Nanobody design against a Bacteroides protein

The starting design is a 126-residue nanobody that sits on a mostly helical surface of its target, the large polyvalent protein-associated domain-containing protein from Bacteroides (possibly just one domain of it). All structures and outcomes here are computed predictions, plausible but untested by experiment.

Target sequence: MKKEQIDWQAYRKELLSSLSNERLWSLGCPSGENFHLENIADLEDEIAAIDRGDFDMILEKHEEFPELFDDCLLSDSDFPTTISNNPGEN

Starting design: QVQLQESGGGLVAAGGSLRLSCAASGNTSKLGTMGWYRQAPGKERELVASINRRGRSNYADSVKGRFTISRDNAKNTVYLAMASLKPEDTAVYYCAASRLTPGFLISLREDKIDYWGQGTQVTVSS

Backbone model:
């Protein structure tokens, strides 16, 4: 997966959704057994990487799972069936 | 377009063991966290165990130390090894899965499940 094909703002939005859920779930857990805190830290690290432009960190982290990004592709990288055209068409 | 098929349920004496399997078919490249829920008569469905694509697992407190979840990514199959079974473990066990999402979270919350199996009955006799 090339980083230019990824909608990093869409991916960031998914990270924020996951982060919101993990924060909510962590409120009901004992602190000594709260794996949600580890999940929160992992999500915050990826969000911070996006915000500083370090997309390579995320791609290296998930190199074995390129399909992770399939739902976060740039919409203008969805080529028409026959022609790659100028912006604003399709 | 993912189908989950459970197997391995049945009747077992208390103290015994069973191994449940759940094979996924269809477009499995986008499967994320997989796991098992159970529902006993008159009770709410509860998470038993979950395991993400990286092999990190989570267990309900009631089964820790007795149940082991594992995953074979090559076969798209998740297993639940159940040992030291008690009558309280009697339930319909459902395989469940979510789509692969950023973070590879090990939580398999019921409201985030994209795919359910049909369920397999486990009965533990005293």
């Amino acid at each position: 997966m090339k980083k230019e094909q990824i909608d990093w703002q869409a991916y960031r939005k998914e990270l924020l959704s996951s982060l919101s859920n993990e924060r909510l779930w962590s409120l009901g857990c004992p602190s000594g057994e709260n794996f949600h805190l580890e999940n929160i830290a992992d999500l915050e690290d990826e969000i911070a990487a996006i915000d500083r432009g370090d997309f390579d960190m995320i791609l290296e982290k998930h190199e074995e799972f390129p399909e992770l990004f399939d739902d976060c592709l740039l919409s203008d990288s969805d080529f028409p069936t026959t022609i790659s055209n100028n912006p604003g068409e399709n | 377009q993912v189908q989950l098929q459970e197997s391995g349920g049945g009747l077992v004496a208390a103290g015994g063991s069973l191994r449940l399997s759940c094979a996924a078919s269809g477009n499995t490249s986008k499967l994320g966290t997989m796991g098992w829920y159970r529902q006993a008569p008159g009770k709410e469905r509860e998470l038993v165990a979950s395991i993400n694509r990286r092999g990190r697992s989570n267990y309900a407190d009631s089964v820790k130390g007795r149940f082991t979840i594992s995953r074979d990514n090559a076969k798209n199959t998740v297993y639940l090894a159940m040992a030291s079974l008690k009558p309280e473990d009697t339930a319909v066990y459902y395989c469940a899965a979510s789509r692969l999402t950023p973070g590879f979270l090990i939580s398999l919350r019921e409201d985030k499940i994209d795919y359910w199996g049909q369920g397999t009955q486990v009965t533990v006799s005293s």

Numbering is sequential along each chain and follows no antibody scheme. In CDR2, the binder's R53 forms a salt bridge with target E67, and its R56 with target E38 and D42. CDR3 supplies nonpolar packing through L100, P102, F104, L105 and I106, while its S107 and R109 lie against target W25. Each variant is compared with the parent sequence, the best design so far.

1. Swap in L to V at position 100, in CDR3, and the nanobody is predicted to bind more weakly. Leucine rests against target E67 and L68. The shorter, beta-branched valine may not reach them, though the variant has no reliable pose to show this.

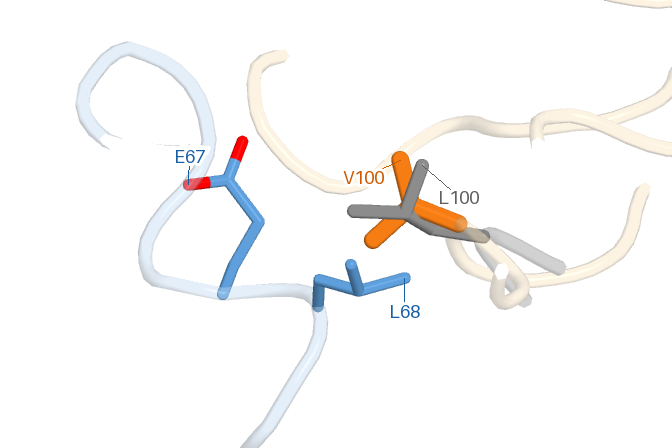
L to V at position 100, with the old side chain gray, the new one orange, and target E67 and L68 blue. Dashes in these pictures mark polar contacts in a single prediction; only those that persist from model to model count as bonds in the text.

2. For S to A at position 29 (CDR1), with S to R at 107 and R to L at 109 (CDR3), predicted binding is steady. Position 29 only grazes target E67 either way. Arginine at 107 makes less contact with target W25 than serine does, while leucine at 109 keeps the packing against that ring. The parent sequence stays.

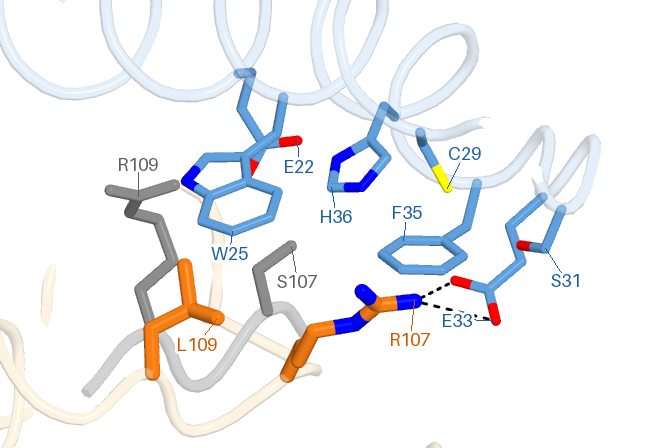
S to R at position 107 and R to L at 109, near target E22, W25 and C29.

3. Relative to the parent sequence, R to Y at both CDR3 positions 99 and 109 seems to leave modelled complex formation unaffected. Position 99 loses its salt bridge to target D71. Tyrosine at 109 still meets target W25, and adds packing with N21 and a hydrogen bond to E22. These changes may cancel, or each may matter little.

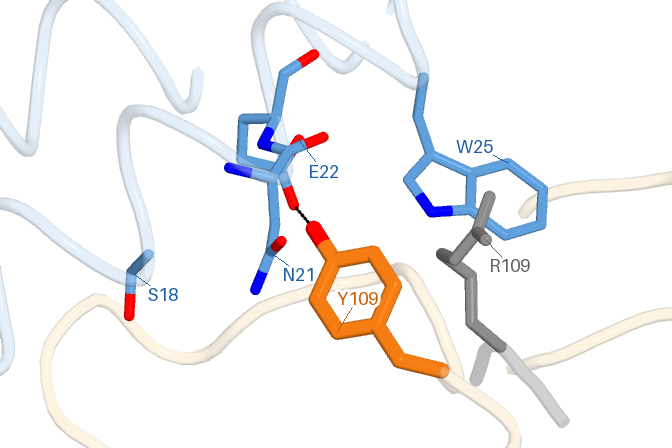
R to Y at position 109, near target N21, E22 and W25.

4. The variant with N to H at position 58, in CDR2, parallels the parent sequence in predicted binding. Both side chains lie against target F35, and the histidine ring apparently adds nothing useful.

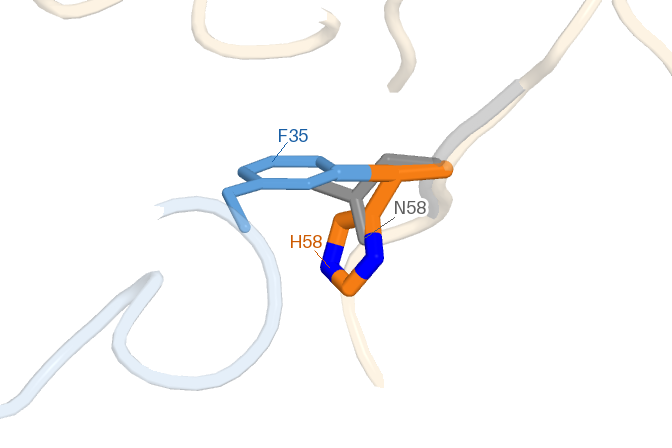
N to H at position 58, beside target F35.

5. Introduce R to D at position 53, in CDR2, and the expected result is a weaker binder. Arginine lies along target F65 and pairs with E67. The variant cannot be placed with confidence, but a short acidic side chain would probably lose that packing and repel the glutamate.

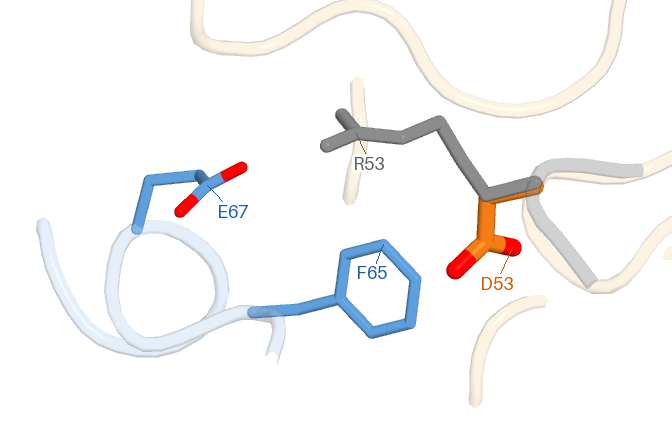
R to D at position 53, with target F65 and E67.

6. For L to Y at position 100, computed binding is lower. No dependable pose shows what becomes of leucine's contacts with target E67 and L68. Since both smaller valine and larger tyrosine lose ground, the site appears to suit leucine's size and shape.

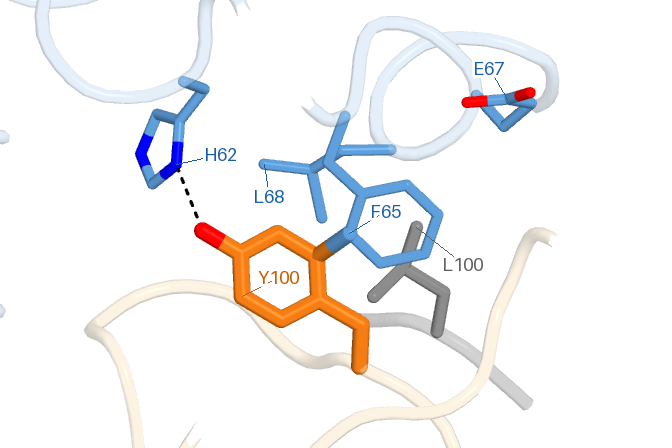
L to Y at position 100, with target H62, F65, E67 and L68.

7. Relative to the parent sequence, N in place of R at position 54, in CDR2, is predicted to disfavor complex formation. Arginine hydrogen bonds to target H62 and the backbone of K61, despite that lysine's like charge. Asparagine may be too short to do the same, although its pose is uncertain.

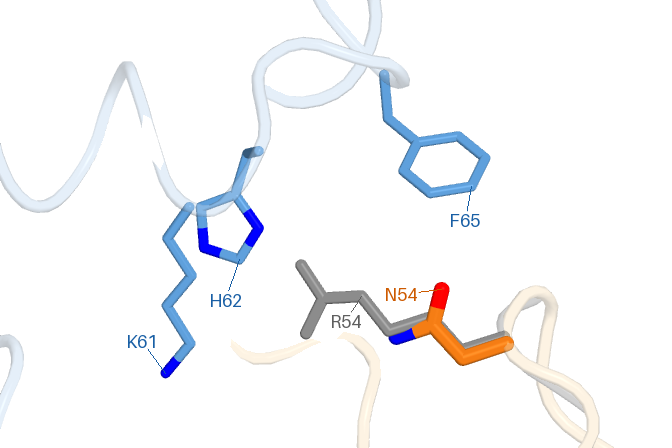
R to N at position 54, near target K61, H62 and F65.

8. The variant combining R to D at position 53, R to S at 56 and P to L at 102 underperforms the parent sequence in predicted binding. It removes both salt-bridging CDR2 arginines and the CDR3 proline nestled against target Y11, E14 and L15, and yields no trustworthy pose. The mutation at 53 is unfavorable alone, so the other two cannot be judged here.

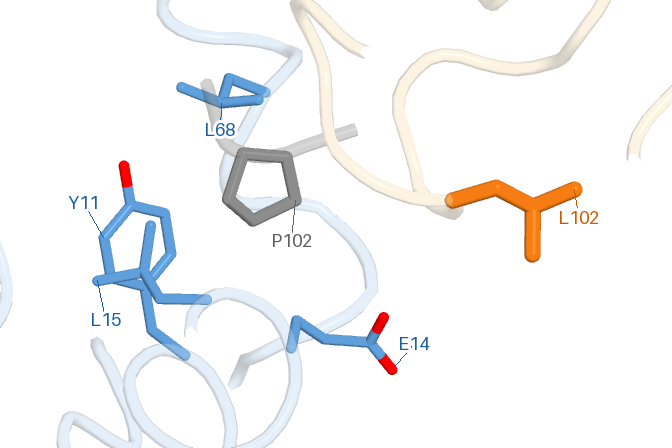
P to L at position 102, with target Y11, E14 and L15.

9. Swap in R to H at position 54 and the binder ends up weaker in the prediction. Again the pose is unresolved. Histidine, like asparagine, can hydrogen bond, which suggests that engaging target K61 and H62 also takes arginine's length or charge.

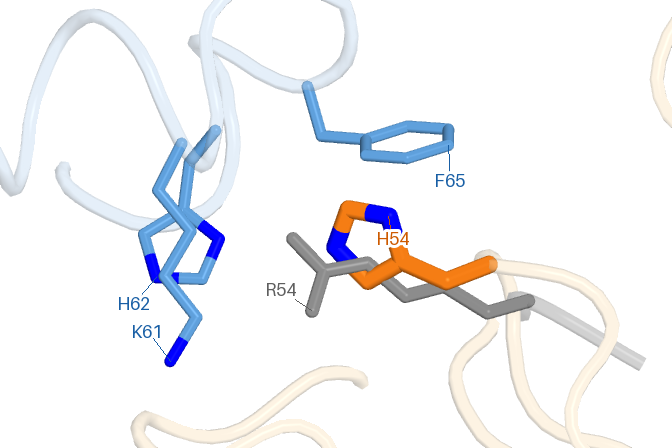
R to H at position 54, near target K61, H62 and F65.

10. For R to P at position 109, predicted binding is higher. Arginine's packing against target W25 is gone, and proline merely brushes target N21. Elsewhere, binder framework residue L47 now meets W25, binder R56 replaces N58 against target F35, and binder K30 shifts its salt bridge from target D71 to D70. Binder R54 loses its bond to target K61. Proline may help by restricting the shape of CDR3. This variant becomes the parent sequence.

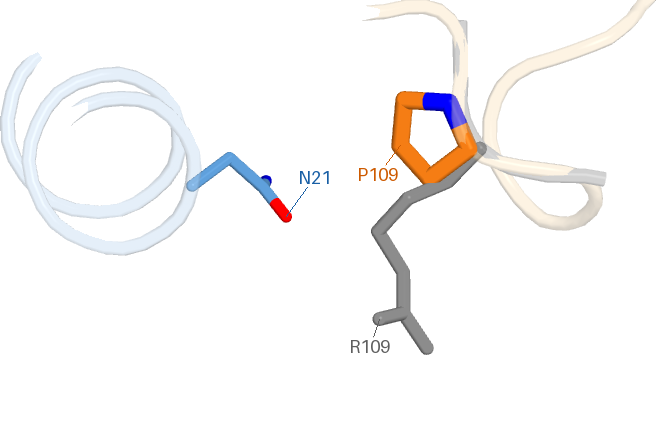
R to P at position 109, beside target N21.

11. Relative to the new parent sequence, F to L at position 104, in CDR3, seems to strongly disfavor modelled complex formation. Phenylalanine sits against target H62, F65 and L68, while its backbone hydrogen bonds to target N39. The variant has no reliable placement; leucine plausibly covers too little of this partly aromatic patch in this version of the loop.

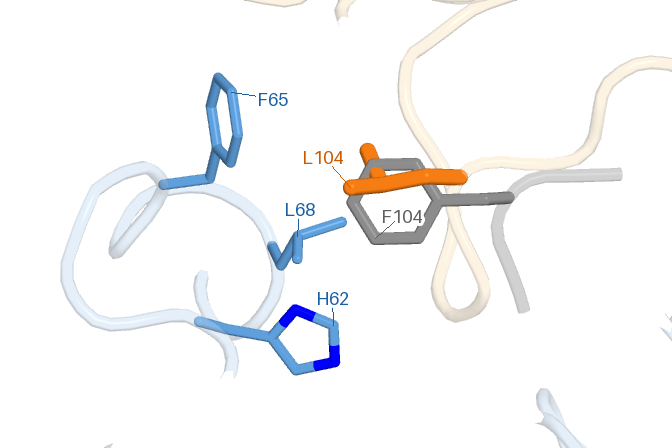
F to L at position 104, with target H62, F65 and L68.

12. The variant with L to P at position 105 and K to R at 112, both in CDR3, outperforms the parent sequence in predicted binding. Proline keeps leucine's packing against target S18 and E22, and arginine keeps lysine's hydrogen bond to target S17. Binder P109 now reaches target W25, while binder R54 loses its bond to target H62. A stiffer loop could explain the gain, but neither mutation is isolated. Both are carried forward.

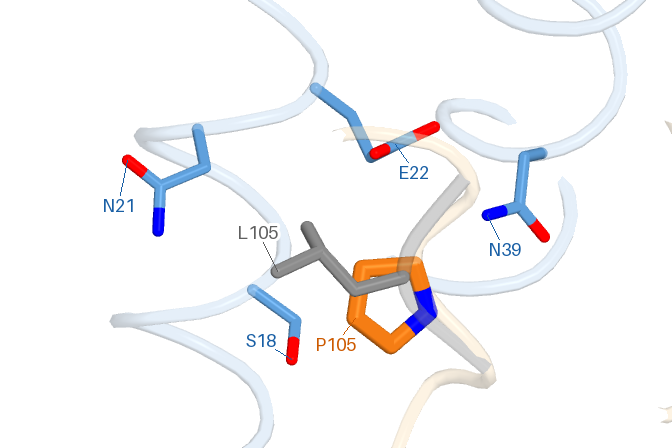
L to P at position 105, near target S18 and E22.

13. Swap in S to V at position 57 (CDR2), with F to L at 104 and D to E at 114 (CDR3), and the binder is predicted to be stronger. Valine packs against target F35, which serine hardly reaches. Position 104 keeps its backbone bond to target N39 but loses its packing, and 114 has no lasting contact either way. Binder R54 gains bonds to target H62 and E64, and binder R56 to N39. The leucine that was so costly earlier is thus accommodated, perhaps because of the neighboring P105 or the accompanying mutations. All three enter the parent sequence.

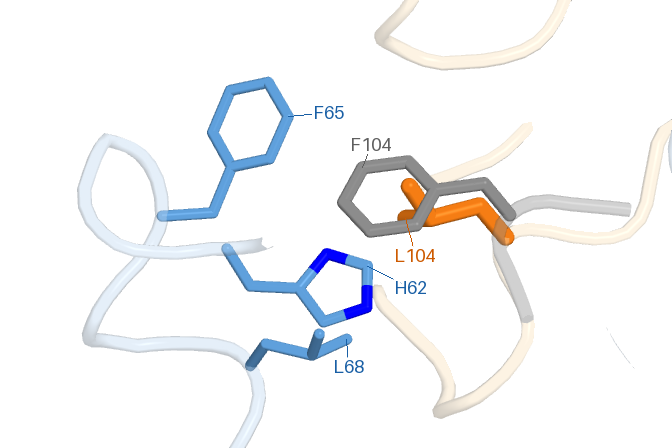
F to L at position 104, beside target H62, F65 and L68.

14. For R to T at position 99, computed binding holds steady. The salt bridge to target D71 disappears, as it does with tyrosine, suggesting that this ion pair contributes little. The parent sequence keeps arginine.

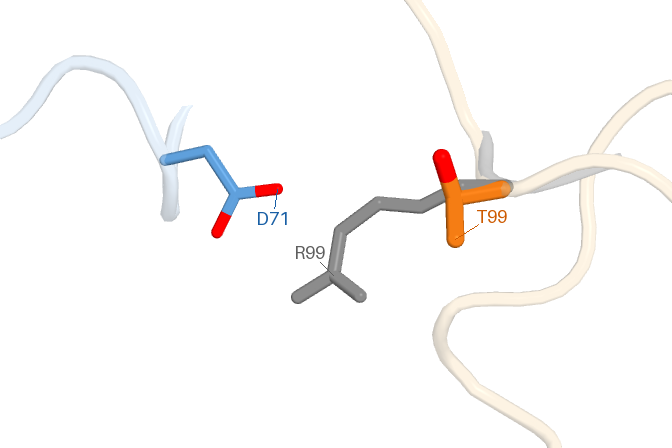
R to T at position 99, with target D71.

15. Relative to the parent sequence, P to L at position 105, P to E at 109 and R to E at 112 are together predicted to strongly disfavor complex formation. Position 105 leaves target S18 and E22, position 112 loses its bond to target S17, and both glutamates lie against target W25. CDR2 loses contacts too. Removing two prolines may loosen the loop, and added negative charge may suit this acidic target poorly; the effects cannot be separated.

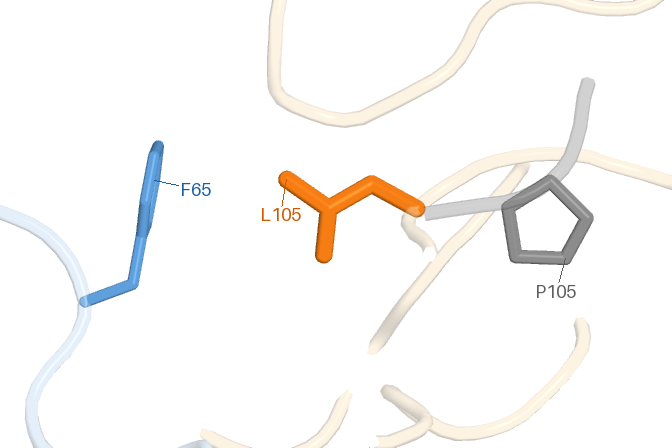
P to L at position 105, with target F65.

16. The variant with S to T at position 107 underperforms the parent sequence in expected binding. Serine fits against target N21 and W25 and hydrogen bonds to E22 through both backbone and side chain. Threonine touches E22 and W25 but makes neither bond, possibly because its extra methyl crowds the site. A new bond from binder N58 to target H36 apparently does not compensate.

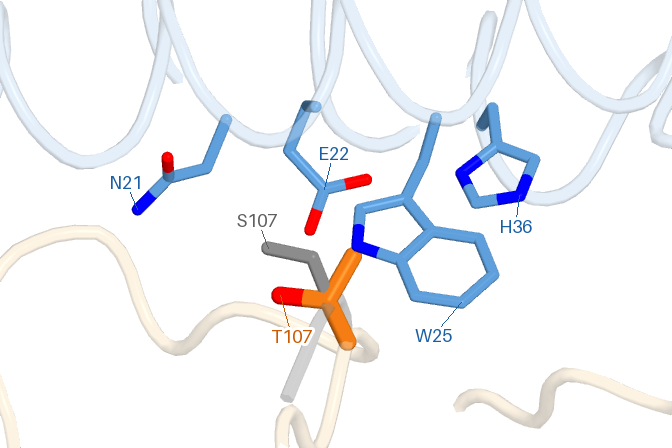
S to T at position 107, near target N21, E22, W25 and H36.

The best design is variant 13, predicted to bind far better than the start, with moderate confidence in its interface. Its new residues are V57, L104, P105, P109, R112 and E114.

Final design: QVQLQESGGGLVAAGGSLRLSCAASGNTSKLGTMGWYRQAPGKERELVASINRRGRVNYADSVKGRFTISRDNAKNTVYLAMASLKPEDTAVYYCAASRLTPGLPISLPEDRIEYWGQGTQVTVSS

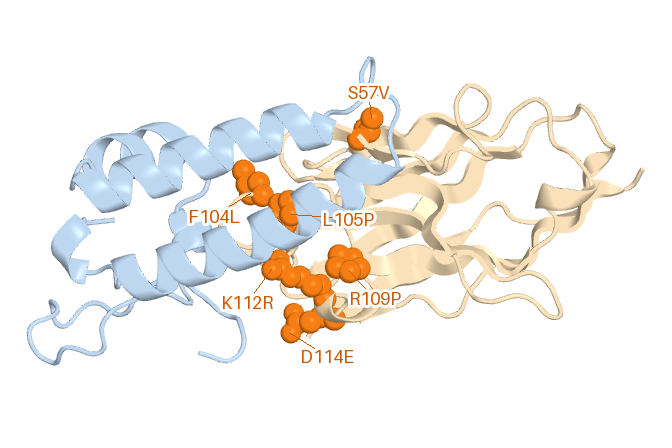
The final complex, with the target pale blue, the binder pale orange and side chains that differ from the start as orange spheres.

Against this target, the predictions favor long, positive side chains in CDR2: R53 for target E67 and R54 for target K61, H62 and E64. Binder R56 pairs with target E38 and D42, and nonpolar V57 meets target F35, though neither position is tested alone. In CDR3, they favor leucine at 100 against target E67 and L68, and a small hydrogen-bonding serine at 107 for target E22. Proline is favored at 109, near target W25. The best design also uses prolines at 102 and 105 for packing and arginine at 112 to bond with target S17.

The predictions argue against acid at binder position 53, shorter polar residues at 54, valine or tyrosine at 100, threonine at 107, and removing the prolines at 105 and 109 while adding negative charge. Positions 58 and 99 look tolerant, whereas leucine at 104 is acceptable only alongside other changes.